# Tuning a nanobody against a bacterial restriction endonuclease

The target is a bacterial restriction endonuclease.

Target sequence: MLRIDTVLTNQELMDVFKCGNAGGMRRSKKTNSLVLIFDHTKHLYDDVWKGDTLHYTGMGAEGEQQLDFQQNKTLVESRTNGVKVHLFEVFEPKKYSYIGEVYLADEPYQEKQKDKNGLLRNVWIFPLKRK

Starting nanobody, numbered sequentially rather than by an antibody scheme: QVQLQESGGGLVQAGGSLRLSCAASGNTSGISFMGWYRQAPGKEREFVAGILNGNIFYADSVKGRFTISRDNAKNTVYLQMNSLKPEDTAVYYCAAFVSVEFYRYWGQGTQVTVSS

Every structure and binding effect here is computed, not measured.

## Trial 1: Y103R

The binder's Y103, in CDR3, rests against the target's G51 and D52. How does Y103R change predicted affinity?

Prediction: Affinity rises, and this variant becomes the parent, the design that subsequent substitutions build on.

R103 touches only G51, while the binder's F102 picks up target D52 and its E44 reaches target Y45. A positive charge may suit this acidic loop, although no salt bridge appears.

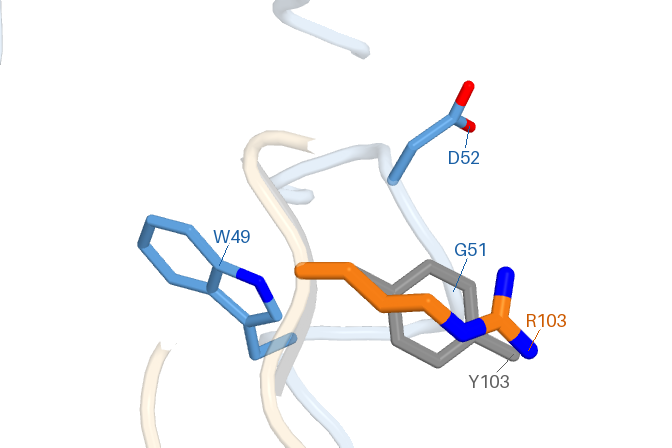
Y103R, with the old side chain gray, the new one orange, and target residues W49, G51 and D52 blue. Each close-up shows one of several predicted models, with close polar atoms joined by dashes; the description keeps to bonds found in a majority of the models.

## Trial 2: N55Y

In the binder's CDR2, N55 touches target V7. How does N55Y compare with the parent?

Prediction: It probably matches the parent, which stays.

Tyrosine also touches V7, but the binder loses the E44 contact and N53's hydrogen bond to target D5. The ring seems to bring no net benefit.

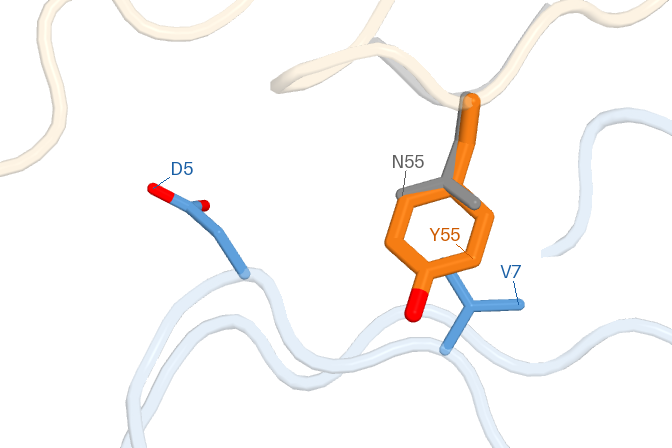
N55Y beside target D5 and V7.

## Trial 3: F33L

The binder's F33, in CDR1, leans on target F91. Is binding increased, decreased or unchanged by F33L?

Prediction: Unchanged, so F33 stays.

Leucine still meets F91, although the binder's E44, N53 and F102 lose contacts. A smaller hydrophobic side chain appears sufficient here.

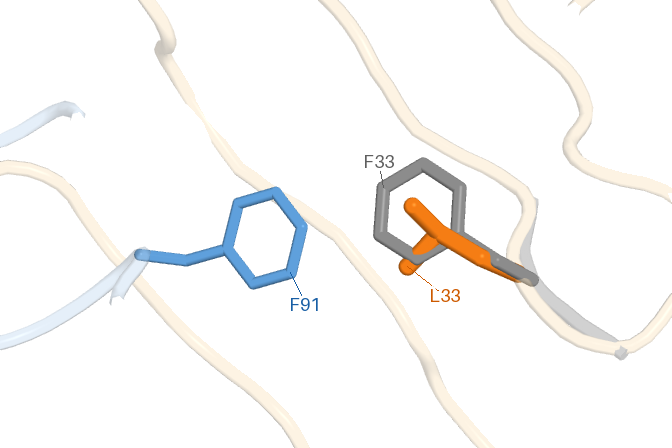
F33L beside target F91.

## Trial 4: L52Y

The binder's L52, in CDR2, lies against target D5. What does L52Y do to recognition of the target?

Prediction: Recognition suffers badly, and L52 is retained.

No reliable bound arrangement emerges, so the new contacts are unknown. A broad, rigid ring may fit poorly against these target strands.

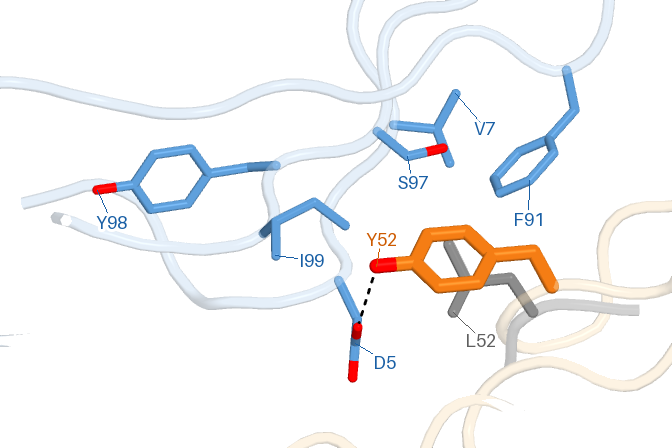
L52Y among target D5, V7, F91 and S97.

## Trial 5: S99I

The binder's S99, in CDR3, hydrogen-bonds to target D5 and, through backbone, to R130. What is the call on S99I: keep, cut or indifferent?

Prediction: Cut; binding worsens.

Isoleucine keeps the backbone bond and touches target I4, but gives up the bond to D5. The binder's E44 and F102 also lose contacts, while its N53 settles against D5. This site may prefer a side chain capable of hydrogen bonding.

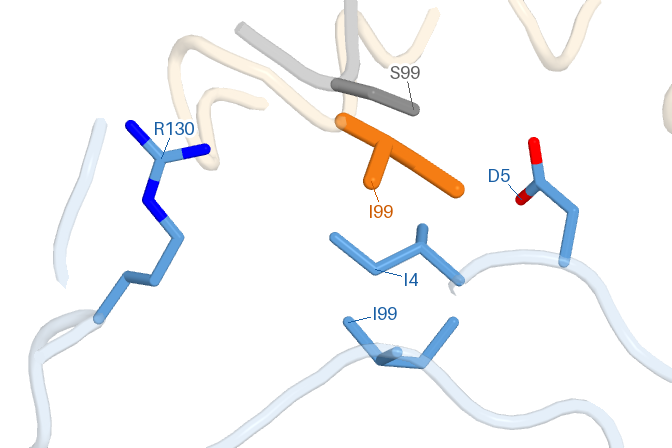
S99I with target I4, D5, I99 and R130.

## Trial 6: F57V and F97Y

The binder's F57 (CDR2) contacts target F91, E92 and K95, while its F97 (CDR3) meets target W49 and I99. Were it to carry F57V and F97Y, how would it fare?

Prediction: Likely far worse than the parent, so neither is kept.

The variant cannot be placed on the target with confidence. Lost packing from valine or an awkwardly buried tyrosine hydroxyl could be responsible, but this trial cannot separate them.

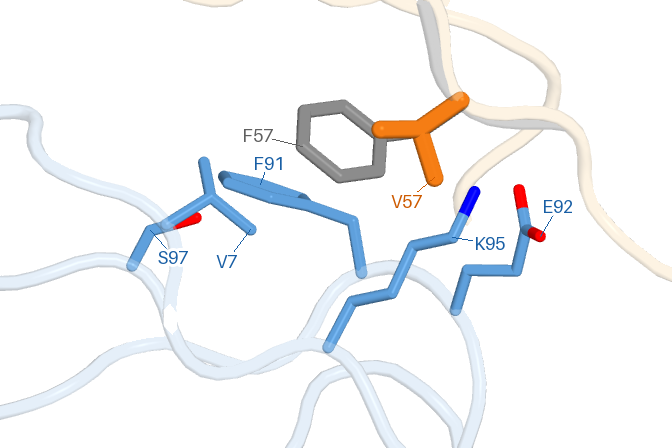
F57V, overlaid on the parent's pose, near target F91, E92 and K95.

## Trial 7: Y58L

The binder's Y58, in CDR2, makes a backbone hydrogen bond to target E92. What happens to predicted affinity with Y58L?

Prediction: Affinity holds steady, and the parent stays.

The backbone bond survives, although binder N53 loses its bond to target D5. The side chain probably matters little to this main-chain contact.

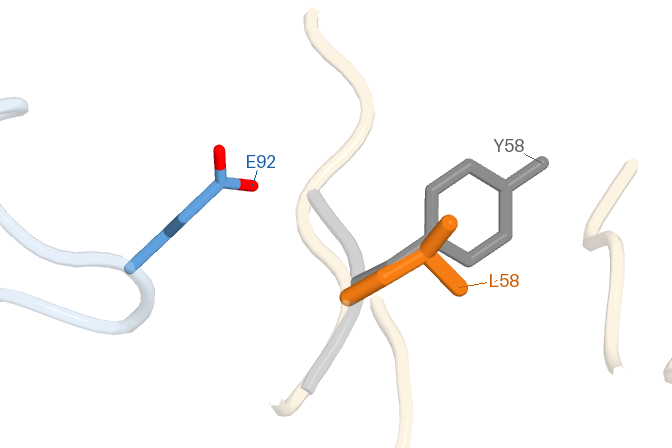
Y58L beside target E92.

## Trial 8: F102L and R104E

In CDR3, the binder's F102 nestles among target W49, D52, L87, I99, V102, K129 and R130. Its R104 touches W49 and forms a salt bridge with target E89. How does combining F102L and R104E compare with the parent?

Prediction: It probably underperforms by a wide margin, and both are dropped.

No dependable complex emerges. Leucine may underfill the pocket, and glutamate may repel E89, but neither effect is isolated here.

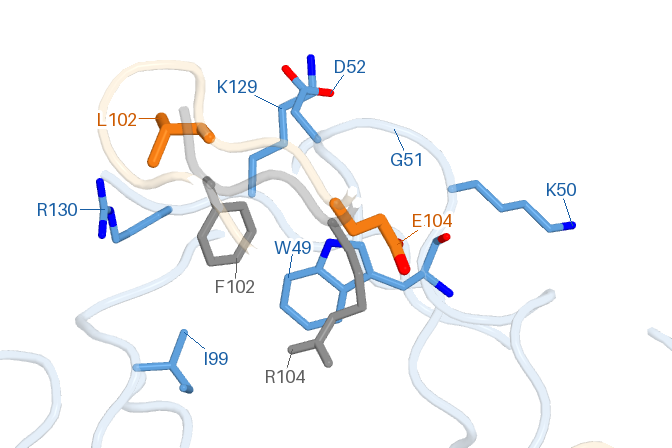
F102L and R104E, overlaid on the parent's pose, with target W49, I99, K129 and R130.

## Trial 9: R104Y

The binder's R104 still lies against target W49 and pairs with E89. Does R104Y increase binding, decrease it or leave it unchanged?

Prediction: Increased, making this the new parent.

Tyrosine contacts target H40, W49 and E89 and hydrogen-bonds to E89. Broader packing with a polar tip apparently outweighs losing both the salt bridge and binder S99's bond to target D5.

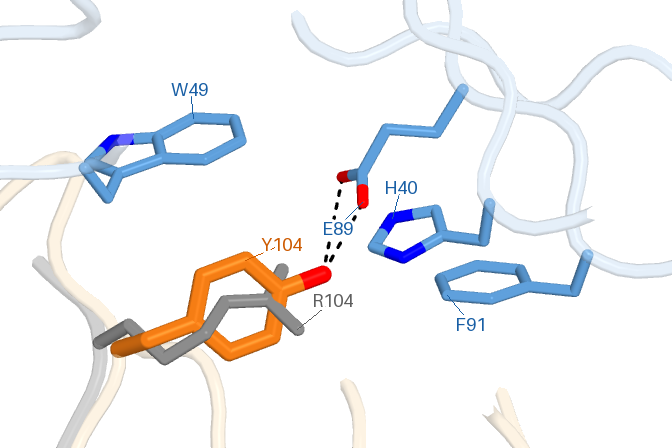
R104Y among target H40, W49, E89 and F91.

## Trial 10: Y104E

The binder's Y104 now spans target H40, W49 and E89. How does Y104E affect recognition?

Prediction: Recognition suffers severely, so Y104 stays.

The modelled placement is too uncertain to read contacts from. Removing the ring and putting a negative charge near E89 are both plausible costs.

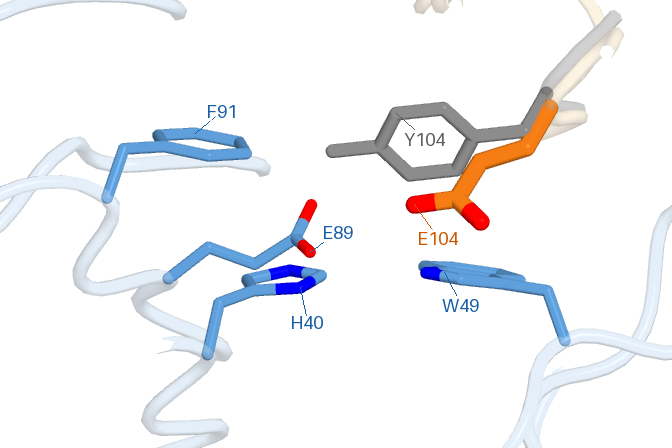
Y104E among target H40, W49, E89 and F91.

## Trial 11: Y58W

The binder's Y58 holds target E92 through a backbone hydrogen bond. Is Y58W a keep, a cut or indifferent?

Prediction: Indifferent; binding is flat, and Y58 remains.

Tryptophan preserves the bond, as leucine does, again suggesting that the backbone does the work. Elsewhere, binder E44 comes near the like-charged target D46.

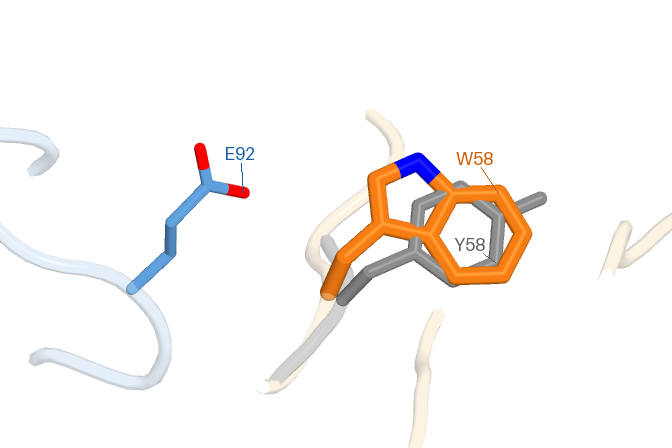
Y58W beside target E92.

## Trial 12: F97I

The binder's F97 sits against target W49 and I99. How would a binder carrying F97I fare?

Prediction: Likely much worse than the parent, which keeps F97.

Isoleucine leaves both partners and touches target F91 instead. Hydrogen bonds from binder S99 and V100 to target D5 and R130, respectively, do not compensate. The phenyl ring's reach and flat shape probably matter.

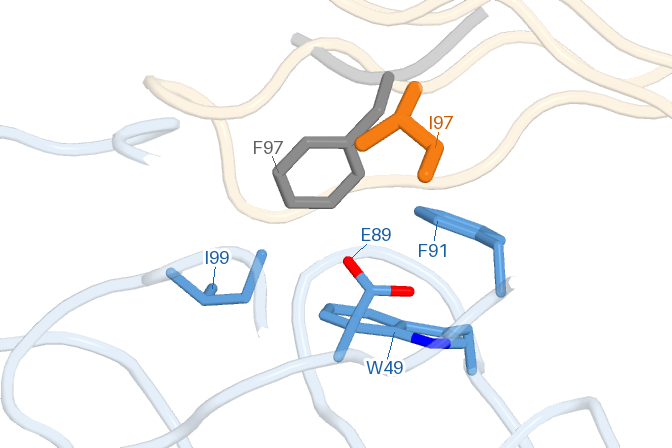
F97I among target W49, E89, F91 and I99.

## Trial 13: Y104H

The binder's Y104 touches target H40 and W49 and hydrogen-bonds to E89. How does predicted affinity respond to Y104H?

Prediction: Affinity falls sharply, and the parent stands.

Histidine touches and hydrogen-bonds to W49 but loses H40 and E89, even as binder S99 and V100 gain hydrogen bonds. The smaller ring seems too short to reach E89 as tyrosine and arginine do.

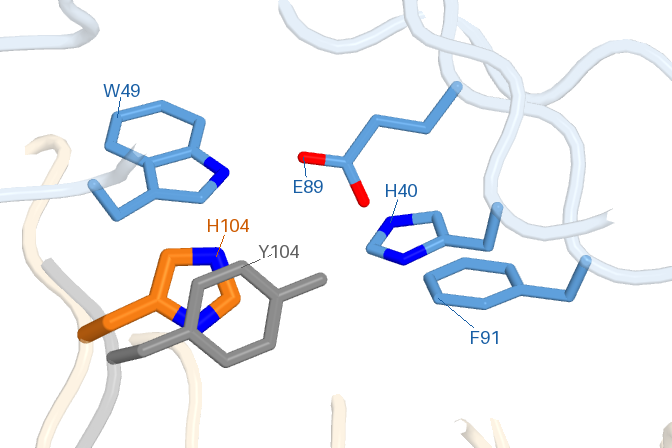
Y104H among target H40, W49, E89 and F91.

## Trial 14: N55Y and S99N

The binder's N55 touches target V7, and its S99 has a backbone bond to target R130. How do N55Y and S99N together measure up to the parent?

Prediction: The pair probably outperforms it, and both are carried forward.

Y55 stays on V7. N99 keeps the backbone bond, touches target I4, and adds hydrogen bonds to R130 and the backbone of target I99. Since N55Y alone is neutral in trial 2, these bonds are the likelier explanation, though that trial uses a different parent.

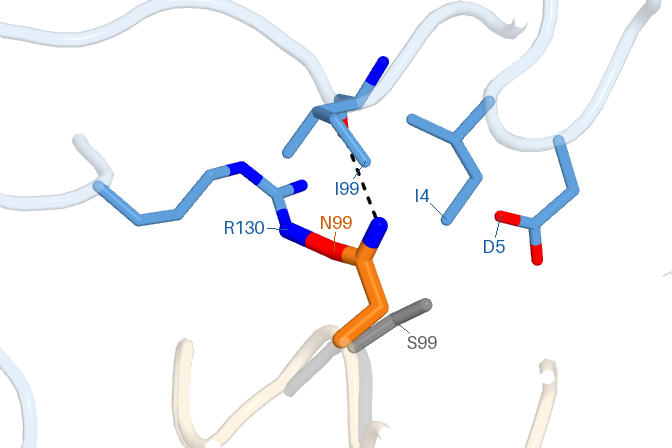
S99N with target I4, D5, I99 and R130.

## Trial 15: F102I

The binder's F102 is now surrounded by target W49, L54, L87, I99, V102, K129 and R130. With F102I, is binding increased, decreased or unchanged?

Prediction: Greatly decreased, so F102 stays.

The variant has no convincing bound position. A smaller, branched side chain probably cannot fill this largely hydrophobic pocket.

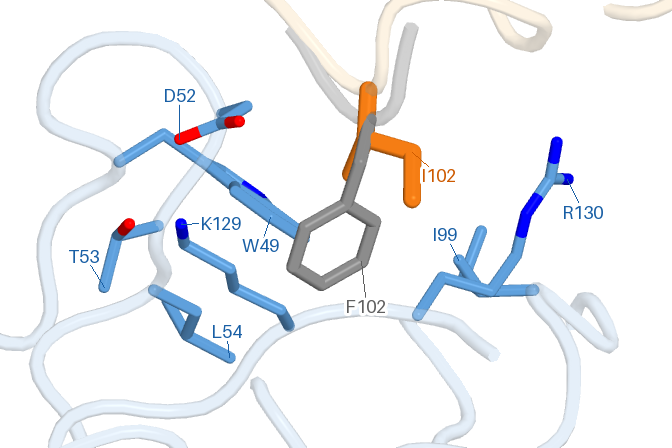
F102I among target W49, L54, I99, K129 and R130.

## Trial 16: F57L

The binder's F57 covers target V7, F91, E92 and K95. What does F57L mean for recognition?

Prediction: Recognition suffers heavily, and the substitution is dropped.

There is no trustworthy complex to inspect. Hydrophobicity alone seems insufficient, perhaps because spanning this patch takes a broad aromatic face.

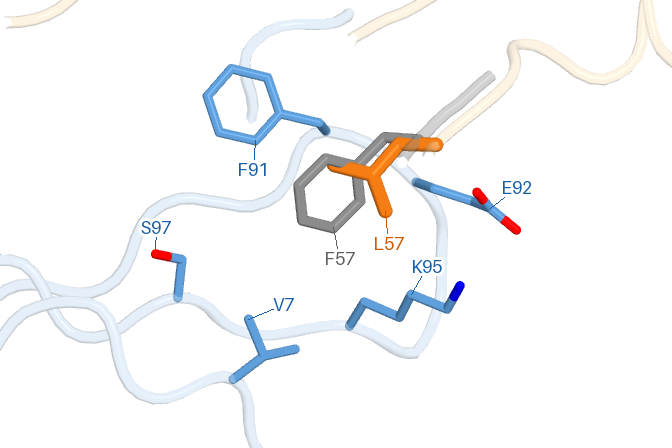
F57L with target V7, F91, E92 and K95.

## Trial 17: T28V and L52R

The binder's T28, in CDR1, has no lasting target contact, while its L52 touches target D5. How would it fare with T28V and L52R?

Prediction: Likely on par with the parent, so neither is adopted.

V28 likewise finds no steady partner. R52 forms salt bridges with target D5 and E89 and a hydrogen bond to target S97, and binder S32, I56 and N99 gain hydrogen bonds. These contacts do not explain the flat result, though the cost of stripping water from charged groups may offset them.

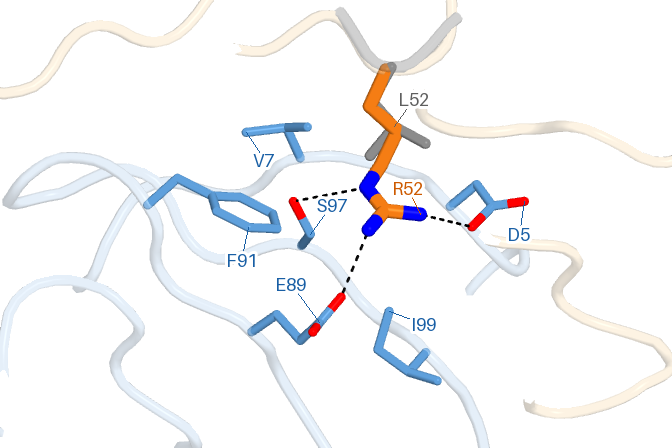
L52R among target D5, E89 and S97.

## Trial 18: Y55R

The binder's Y55 rests on target V7. What change in predicted affinity follows Y55R?

Prediction: Affinity falls steeply, and Y55 is retained.

The binder's placement becomes uncertain. Since asparagine and tyrosine are both tolerated, the trouble may be a positive charge near the target's hydrophobic V7 and basic K95.

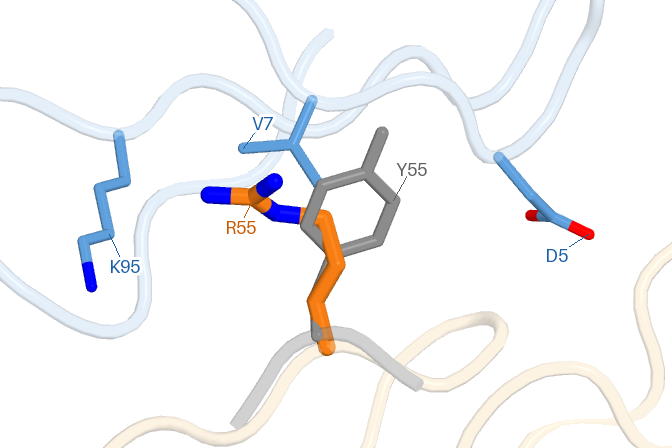
Y55R, overlaid on the parent's pose, near target D5, V7 and K95.

## The best design

The best design carries N55Y, S99N, Y103R and R104Y. It is predicted to bind far better than the starting nanobody, with a confidently modelled interface.

Final sequence: QVQLQESGGGLVQAGGSLRLSCAASGNTSGISFMGWYRQAPGKEREFVAGILNGYIFYADSVKGRFTISRDNAKNTVYLQMNSLKPEDTAVYYCAAFVNVEFRYYWGQGTQVTVSS

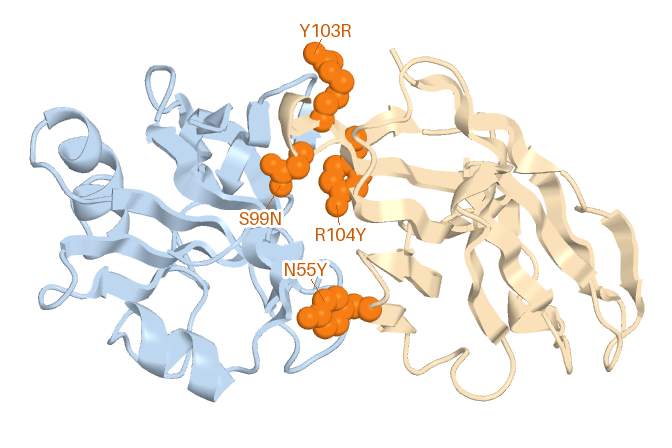
The whole final complex, with the target pale blue, the binder pale orange, and side chains that differ from the start as orange spheres.

## What this target wants

The predictions favor aromatic side chains at the heart of the interface. The binder's F102 fills the pocket lined by target W49, L54, L87 and I99, its F97 meets W49 and I99, and its F57 covers the patch around target F91. At binder position 104, they favor tyrosine, which combines packing with a hydrogen bond to target E89.

Around that core, they favor a hydrogen-bonding asparagine at binder position 99 (tested only alongside Y55), arginine at 103 and an uncharged residue at 55. Position 33 tolerates leucine, and 58, which contributes backbone, accepts leucine or tryptophan. Position 52 accommodates leucine or flexible arginine, although arginine's extra salt bridges bring no evident gain.

The predictions argue against aliphatic replacements at binder positions 57, 97 and 102, glutamate or histidine at 104, isoleucine at 99, tyrosine at 52 and arginine at 55.